Substitutions in a minibinder against a Chloroflexota ferredoxin domain protein

The target is a (2Fe-2S) ferredoxin domain-containing protein from Chloroflexota.

Target sequence: MALYRKHIFICTSGPYCWYDCDQGDPDGFLKYLKRRVAEAGLRDAVRVNRSGCLNQCGHGPTLVVYPEGVWYGGVQHADLEEIFQEHILHDRPVTRLQLDLPPGNNKQTEHYPLEVQDFKQTEKELDSRRNAARAQIRLSTGRDGSPS

Starting binder sequence: SREERLERTFQKYVDEKVKQIAGPGGYDLDDPQELLDLIDAIDEAMAGLMKSDYFKSLSGKDKLAMMRIYVALVEKYLARIAALRAQ

Folding the sequences together gives this model.
Amino acid sequence: MALYRKHIFICTSGPYCWYDCDQGDPDGFLKYLKRRVAEAGLRDAVRVNRSGCLNQCGHGPTLVVYPEGVWYGGVQHADLEEIFQEHILHDRPVTRLQLDLPPGNNKQTEHYPLEVQDFKQTEKELDSRRNAARAQIRLSTGRDGSPS
Amino acid sequence: SREERLERTFQKYVDEKVKQIAGPGGYDLDDPQELLDLIDAIDEAMAGLMKSDYFKSLSGKDKLAMMRIYVALVEKYLARIAALRAQ
């Protein structure tokens, strides 16, 4: 049994999953929707939370509305009033924003802007170089578990 | 500029972490093992920064810019390790 008539979770890892952590409210989605809920006198019936990563990166910014489990992606700040009026108040999902994805984790880094993809590739290359440097220095100092 | 402010903030987090782990003398930049330890401290500083209210309040663009600053610093010290080992 749901404790709220609507419960909204806003992905706050950013559209590109920045180390799978809560990034705050950089696009102002939480602030906007909490204000609108309060103005409508709905604080006891409608809850809006930030969540961190929801594993739908590449489809972002994302949010989900329960109890229906309707997932929105590509959300812009200008879309929030329509989501509030149509779905949150009147149970009419905003179909143009609704993600049509299979169940589970749909993270897709290939759909990120090219500058984000270039950065992620650089990150992977640096991780490889870190690991190679650690291994090489460990071999020359005998720290790989050998007595030294 | 905005980029300069981001860089100064990141460097402040790094300096505080380095002081915490290695003390006021920091790391020996001519020792490849100490450069690896410095990279580990930089990684810890970035992890701490990402949990801060300051970082959480940044725009997506500013978050990416901060990540680029972090990666550039790690690259700098990895390149120095490679240079020292080539001697």

All structures and outcomes below are computed predictions, and none has been measured in an experiment.

Design 1 makes V71F in the starting binder and is superior by the score. Val71, in the binder's fourth helix, rests against target Phe119 and Leu126. Phenylalanine keeps both and also reaches target Thr122 and Glu123, so the larger ring probably fills space that valine leaves open along this target helix. Nearby, binder Arg68 gives up its packing on target Phe119. This design becomes the template, the sequence on which further substitutions are made.

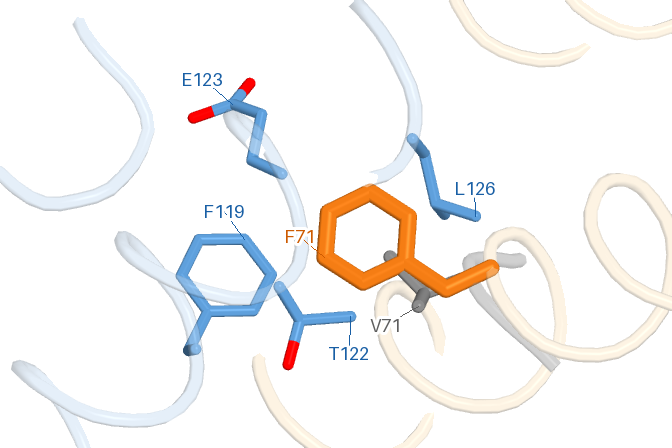
V71F beside target Phe119, Thr122, Glu123 and Leu126, with the old side chain gray, the new one orange and target residues blue. In every panel, a dashed line is a polar contact in that particular model; some don't hold up in repeat predictions, and the text doesn't count them.

Design 2, E16Q+M67H, scores about level with the template. Binder position 16, in the first helix, has no lasting target contact with either side chain. In the fourth helix, Met67 lies against target Tyr19 and Phe119, while histidine keeps only Phe119. The contact with Tyr19 seems dispensable here, and the template is unchanged.

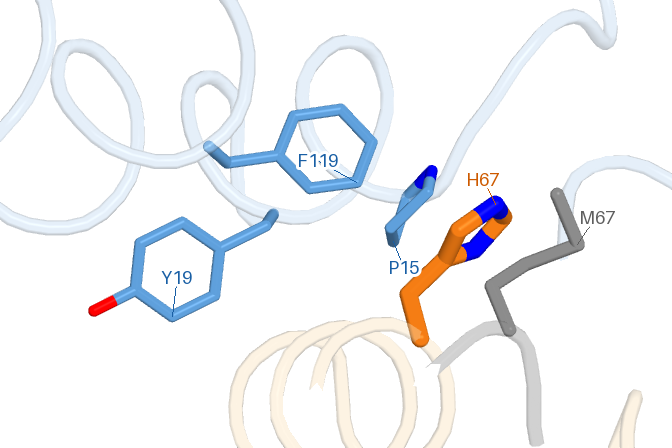
M67H with target Pro15, Tyr19 and Phe119.

L64N+R68M, design 3, gives a predicted loss. Binder Leu64 packs against target Trp18, Glu115 and Phe119; asparagine gives up that packing and is left with a hydrogen bond to target Tyr19. Binder Arg68 forms a salt bridge with target Asp118 and a hydrogen bond to the Glu115 backbone, which methionine trades for contact with Phe119. A polar group now faces an aromatic patch and a nonpolar group faces an acidic one, and either mismatch could be responsible.

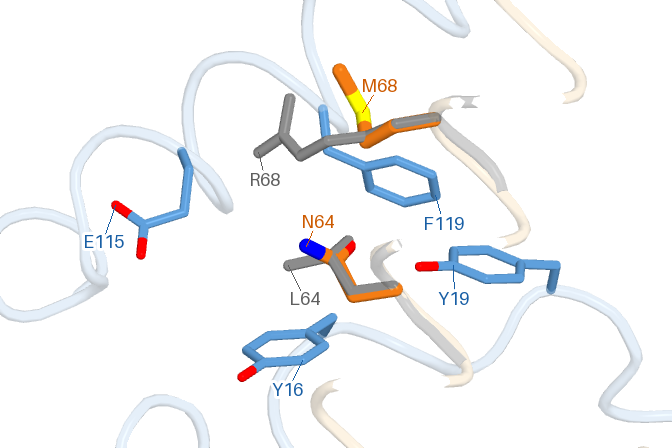
L64N+R68M with target Tyr16, Tyr19, Glu115 and Phe119, the old binder laid onto the new pose.

Design 4 carries F71I+A79K and is inferior by the score. No reliable pose is predicted, so the new contacts are unknown. In the template, binder Phe71 spans the target helix from Phe119 to Leu126, whereas Ala79 only grazes target Arg129. Isoleucine may be too short to replace the ring, and lysine may bring a positive charge too near the arginine.

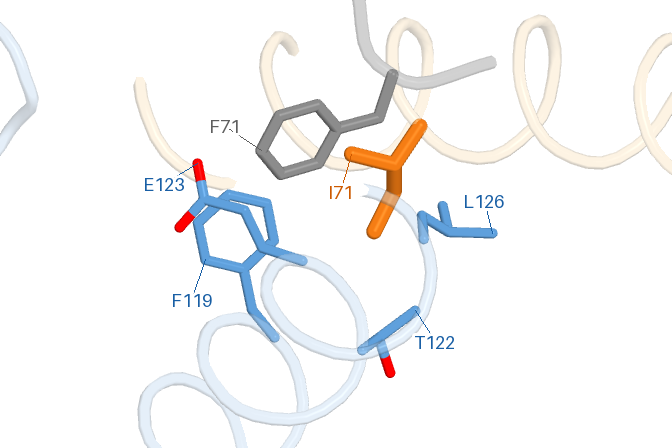
F71I with target Phe119, Thr122, Glu123 and Leu126.

A predicted loss follows from F71P+E75K in design 5. Of the target residues under binder Phe71, proline touches only Thr122, and it is also likely to distort the helix. Binder Glu75 pairs with target Arg129; lysine reverses the charge and lies against target Leu126 instead. The pose shifts, and binder Leu64 leaves target Trp18 and Glu115, so the disturbance extends beyond the substituted positions.

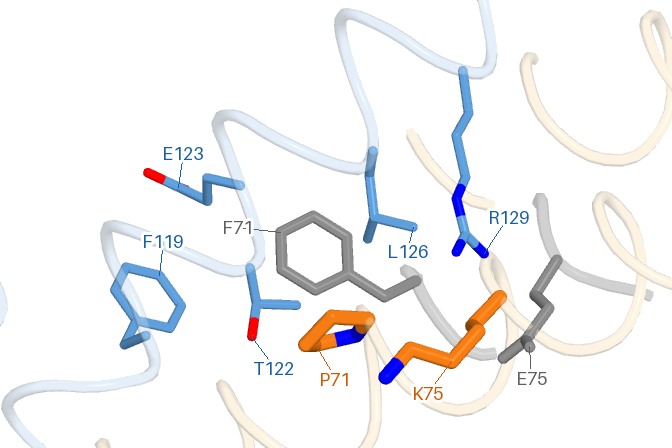
F71P+E75K with target Phe119, Thr122, Glu123, Leu126 and Arg129.

With D40W+I81L, design 6 is inferior to the template by the score. The complex cannot be placed with confidence. Asp40, in the binder's second helix, forms a salt bridge with target Arg134 that tryptophan cannot make, while binder Ile81 only brushes target Ala133 and Ile137. Replacing a charge partner with a bulky ring is the likelier cause, though it is not tested alone.

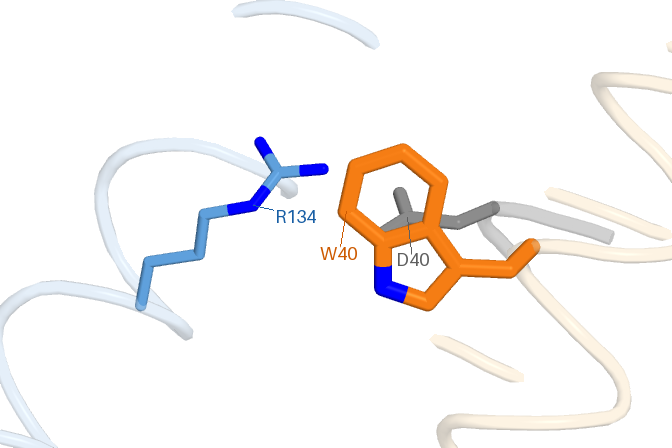
D40W with target Arg134, the variant laid onto the earlier design's pose.

Design 7, I21L+R85L, brings a large predicted gain. Binder position 21 makes no steady contact before or after. Near the binder's C-terminus, Arg85 packs against target Gln136 and Ile137 and donates a hydrogen bond to Ser140. Leucine keeps the packing without that bond, and may suit Ile137 better while removing a positive charge near an arginine-rich stretch of the target.

At the other end of the same helix, the backbone of binder Gly60 now hydrogen-bonds to that of target Gly24, Lys61 meets target Tyr19, and Lys63 moves from Tyr19 to target Trp18. The gain cannot be assigned to one substitution. Both join V71F in the new template.

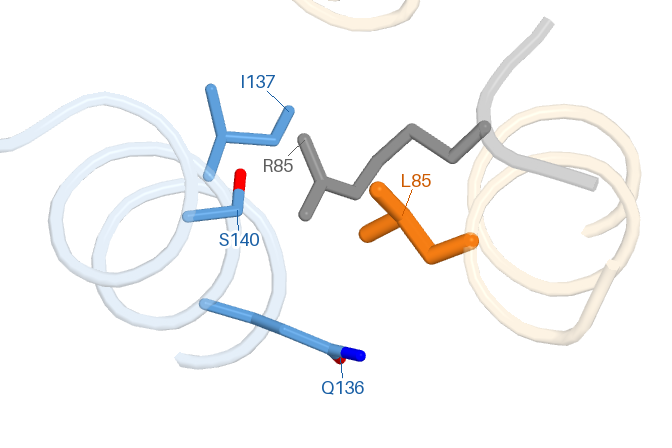
R85L with target Gln136, Ile137 and Ser140.

K61E+L78P makes design 8 far inferior by the score. Binder Lys61 lies against target Tyr19, and glutamate finds no stable partner. Binder Leu78 packs on target Arg129 and Arg130, but proline keeps only Arg129. The bond from binder Gly60 to target Gly24 also goes, as does the packing of binder Leu36 on target Ala133. Proline lacks the amide hydrogen a helix needs and plausibly disturbs the fourth helix, although K61E may contribute.

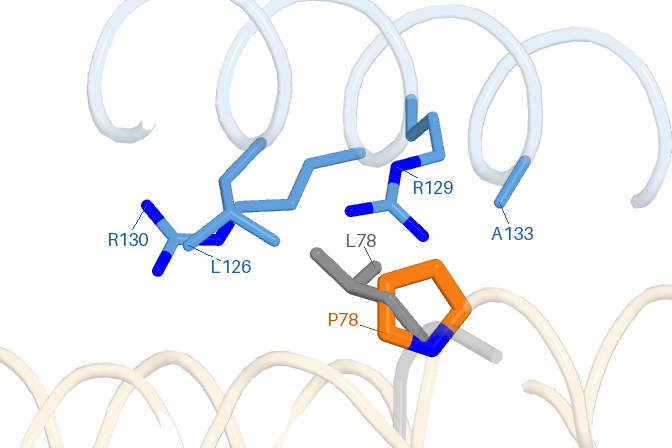
L78P with target Leu126, Arg129, Arg130 and Ala133.

Design 9 combines D43E+R68P, for a predicted loss. In the binder's second helix, Glu43 preserves the salt bridge that Asp43 makes with target Arg130. Proline at binder position 68 retains only contact with target Phe119, giving up the arginine's salt bridge to Asp118, hydrogen bond to Thr122 and packing on Glu115. Binder Tyr70 also loses its hydrogen bond to target Arg130. R68P is the stronger suspect, since it removes polar contacts and puts proline inside a helix.

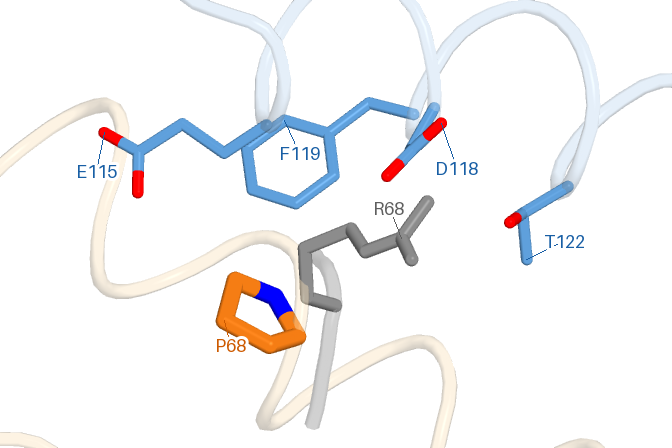
R68P with target Glu115, Asp118, Phe119 and Thr122.

K63S alone, design 10, leaves the score essentially unchanged. Binder Lys63 packs against target Trp18 and pairs with Asp25 in a target loop. Serine scarcely reaches Trp18 or Gly24, and the backbone bond between binder Gly60 and target Gly24 disappears too. These loop contacts appear to add little, perhaps because water competes for them. The template keeps Lys63.

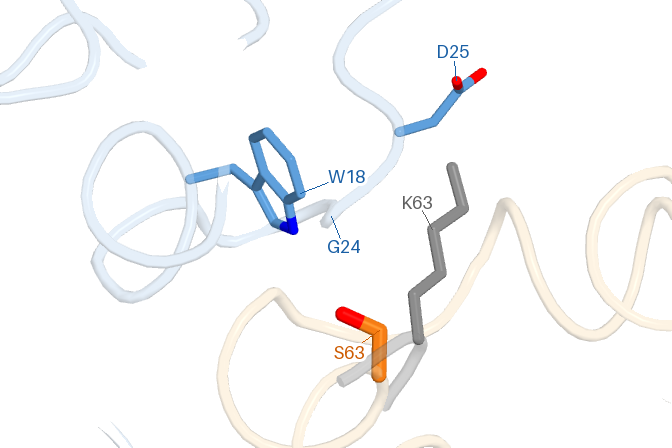
K63S with target Trp18, Gly24 and Asp25.

Design 11, K63R+L78E, shows a large predicted loss. Arginine at binder position 63 stays on target Trp18 and touches Gln23, but does not pair with Asp25. Glutamate at binder position 78 exchanges packing on target Arg129 for Leu126 and forms a salt bridge with Arg130. Meanwhile, binder Arg68 loses target Asp118 and Phe119. Since K63S shows that the Asp25 pairing is expendable, a likelier cost is shielding the new carboxylate from water, which its salt bridge may not repay.

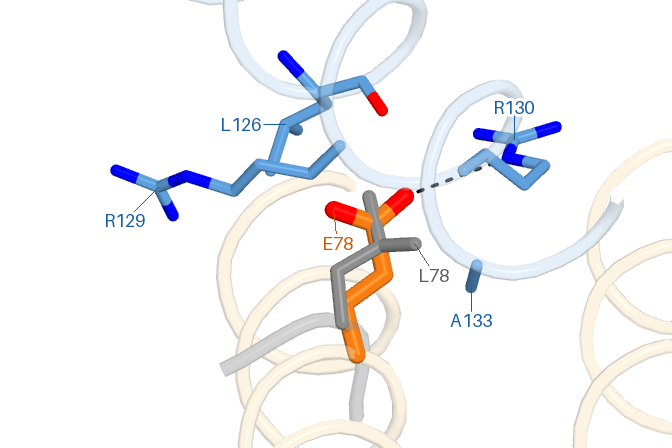
L78E with target Leu126, Arg129, Arg130 and Ala133.

By the score, L64V+L78H in design 12 is inferior. Binder Leu64 sits among target Pro15, Trp18, Tyr19 and Phe119, and the shorter valine reaches only Tyr19 and Phe119. Binder His78 keeps the leucine's packing on target Arg129 and Arg130 and adds a hydrogen bond involving the backbone with Arg129. As with L64N, the loss may reflect poorer filling of the aromatic patch, but the more polar histidine could share the cost.

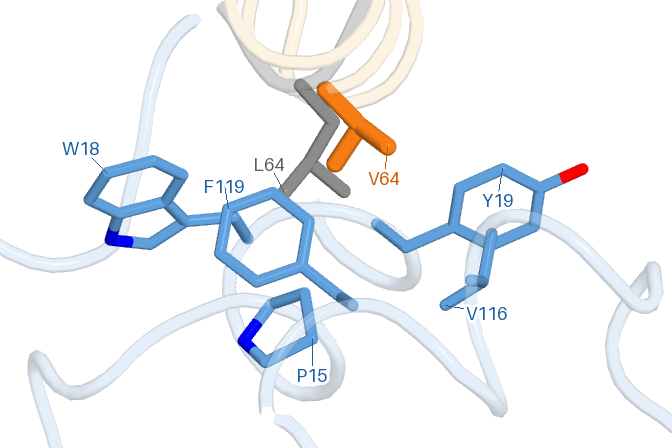
L64V with target Pro15, Trp18, Tyr19, Val116 and Phe119.

For design 13, Q20E+M67K, the result is a predicted loss. Binder position 20 stays clear of the target. Binder Met67 packs on target Phe119, whereas lysine leaves that ring and hydrogen-bonds to the backbone of target Trp18. Binder Gly60, Lys61 and Lys63 lose their contacts with target Gly24, Tyr19 and Asp25, respectively. The tolerated histidine keeps Phe119, which suggests that position 67 needs a side chain able to stay against the ring.

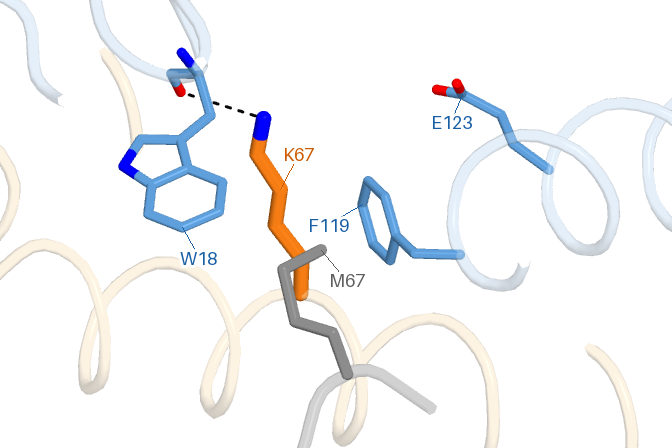
M67K with target Trp18, Phe119 and Glu123.

Design 14 introduces F71L+L78F and is far inferior by the score. Binder Leu71 keeps target Thr122 and Leu126 but loses Phe119 and Glu123. Binder Phe78 adds target Ala133 to its contacts with Arg129 and Arg130, while binder Leu36 loses Ala133 and Arg68 loses target Asp118. Moving the ring two turns along the helix may leave a gap at one position and crowd the other.

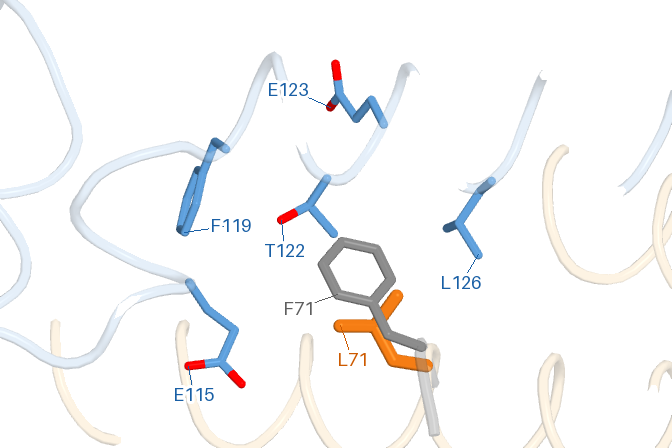
F71L with target Glu115, Phe119, Thr122, Glu123 and Leu126.

E75Q+L78A, design 15, produces no clear predicted change. Binder Gln75 still lies against target Arg129 but lacks the glutamate's salt bridge and its contact with Leu126. Binder Ala78 hardly touches Arg129. Binder Val74 and Ile81 gain packing on target Leu126 and Ile137, which may compensate. Neither the salt bridge nor the leucine appears essential, so the earlier losses involving position 78 more likely arise from what is introduced there, or from the accompanying substitutions. The template stays as it is.

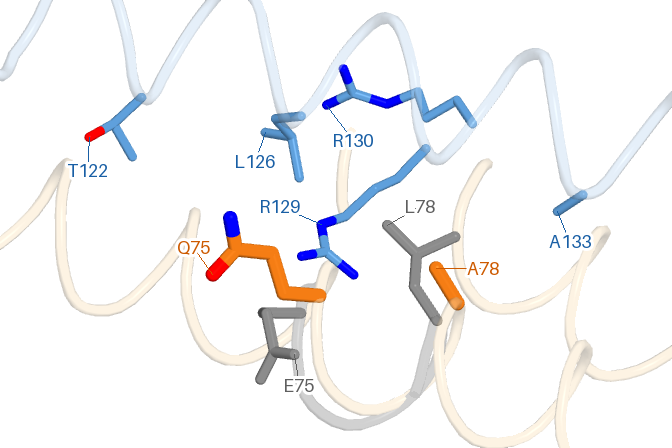
E75Q+L78A with target Thr122, Leu126, Arg129, Arg130 and Ala133.

Design 16, E3R+Q20E, is superior by the score. Both positions lie in the binder's first helix, and neither makes a steady target contact before or after, so the contacts do not explain the gain. An effect on the binder's own fold or charge distribution is possible. Q20E also appears in design 13, which makes M67K the more probable cause of that loss. Both substitutions enter the template.

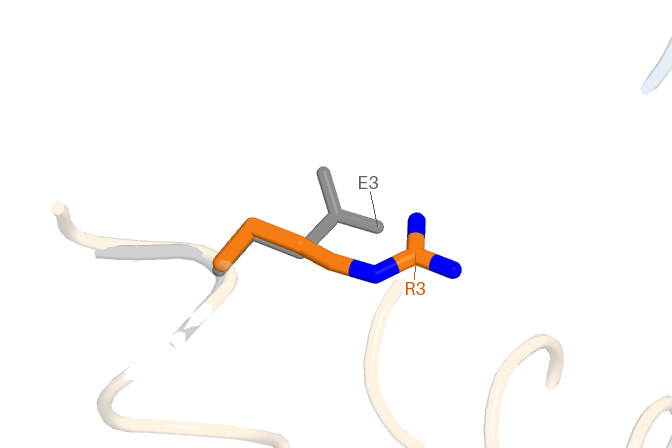
E3R, with no target residue close enough to be drawn.

G60R+R68I in design 17 leads to a large predicted loss. Binder Arg60 replaces the glycine's backbone bond to target Gly24 with packing and a hydrogen bond on Tyr19 and a salt bridge to Asp27. Binder Ile68 has no lasting contact, abandoning the arginine's hold on target Glu115, Asp118 and Thr122. The pose shifts and binder Leu64 leaves target Pro15. The new bulk at position 60 may push the helix aside while the loss of Arg68 loosens it.

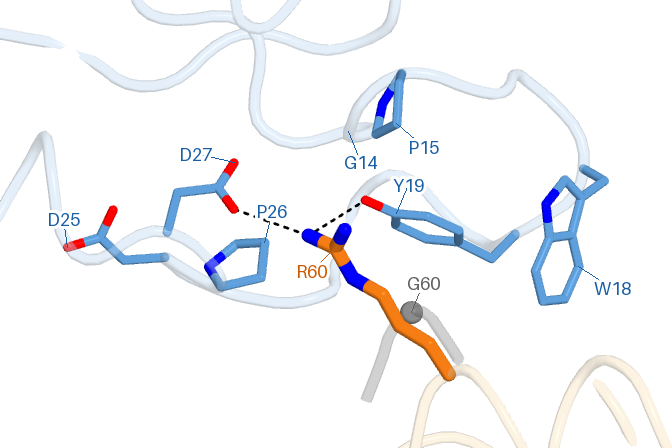
G60R with target Pro15, Trp18, Tyr19, Asp25 and Asp27.

The best design overall is design 16, carrying E3R+Q20E+I21L+V71F+R85L. It is far superior to the starting binder by the score, and its interface is predicted with confidence.

Final binder sequence: SRRERLERTFQKYVDEKVKELAGPGGYDLDDPQELLDLIDAIDEAMAGLMKSDYFKSLSGKDKLAMMRIYFALVEKYLARIAALLAQ

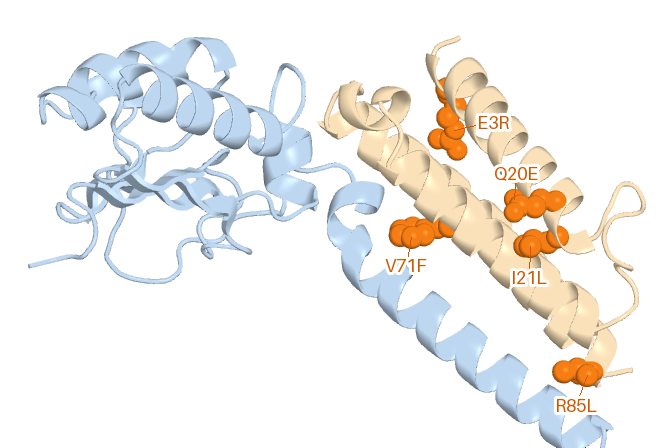
The whole final complex, with the target pale blue, the binder pale orange and the side chains that differ from the start as orange spheres.

The predictions favor a long binder helix with well-fitted nonpolar side chains. The clearest preference is for phenylalanine at binder position 71, across target Phe119, Thr122, Glu123 and Leu126, the only gain traced to a single substitution. They also favor Leu64 in the target patch formed by Pro15, Trp18, Tyr19 and Phe119, and an uncharged residue at position 67 that stays on Phe119. Leu85 against target Gln136 and Ile137 is favored too, though it is only tested together with I21L.

Among charged residues, the predictions favor binder Arg68 opposite target Asp118, and acids at binder positions 40 and 43 opposite target Arg134 and Arg130, although this evidence comes from paired substitutions. The salt bridges of binder Lys63 and Glu75 appear optional, and position 78 accepts leucine or, alongside Gln75, alanine.

The modelled results argue against proline in the binder's fourth helix, smaller side chains at positions 64 and 71, lysine at 67, and charge or extra bulk at 60 and 78, again judged from pairs. New polar contacts do not rescue designs that give up the packing on the target's aromatic residues or the pairing with its Asp118.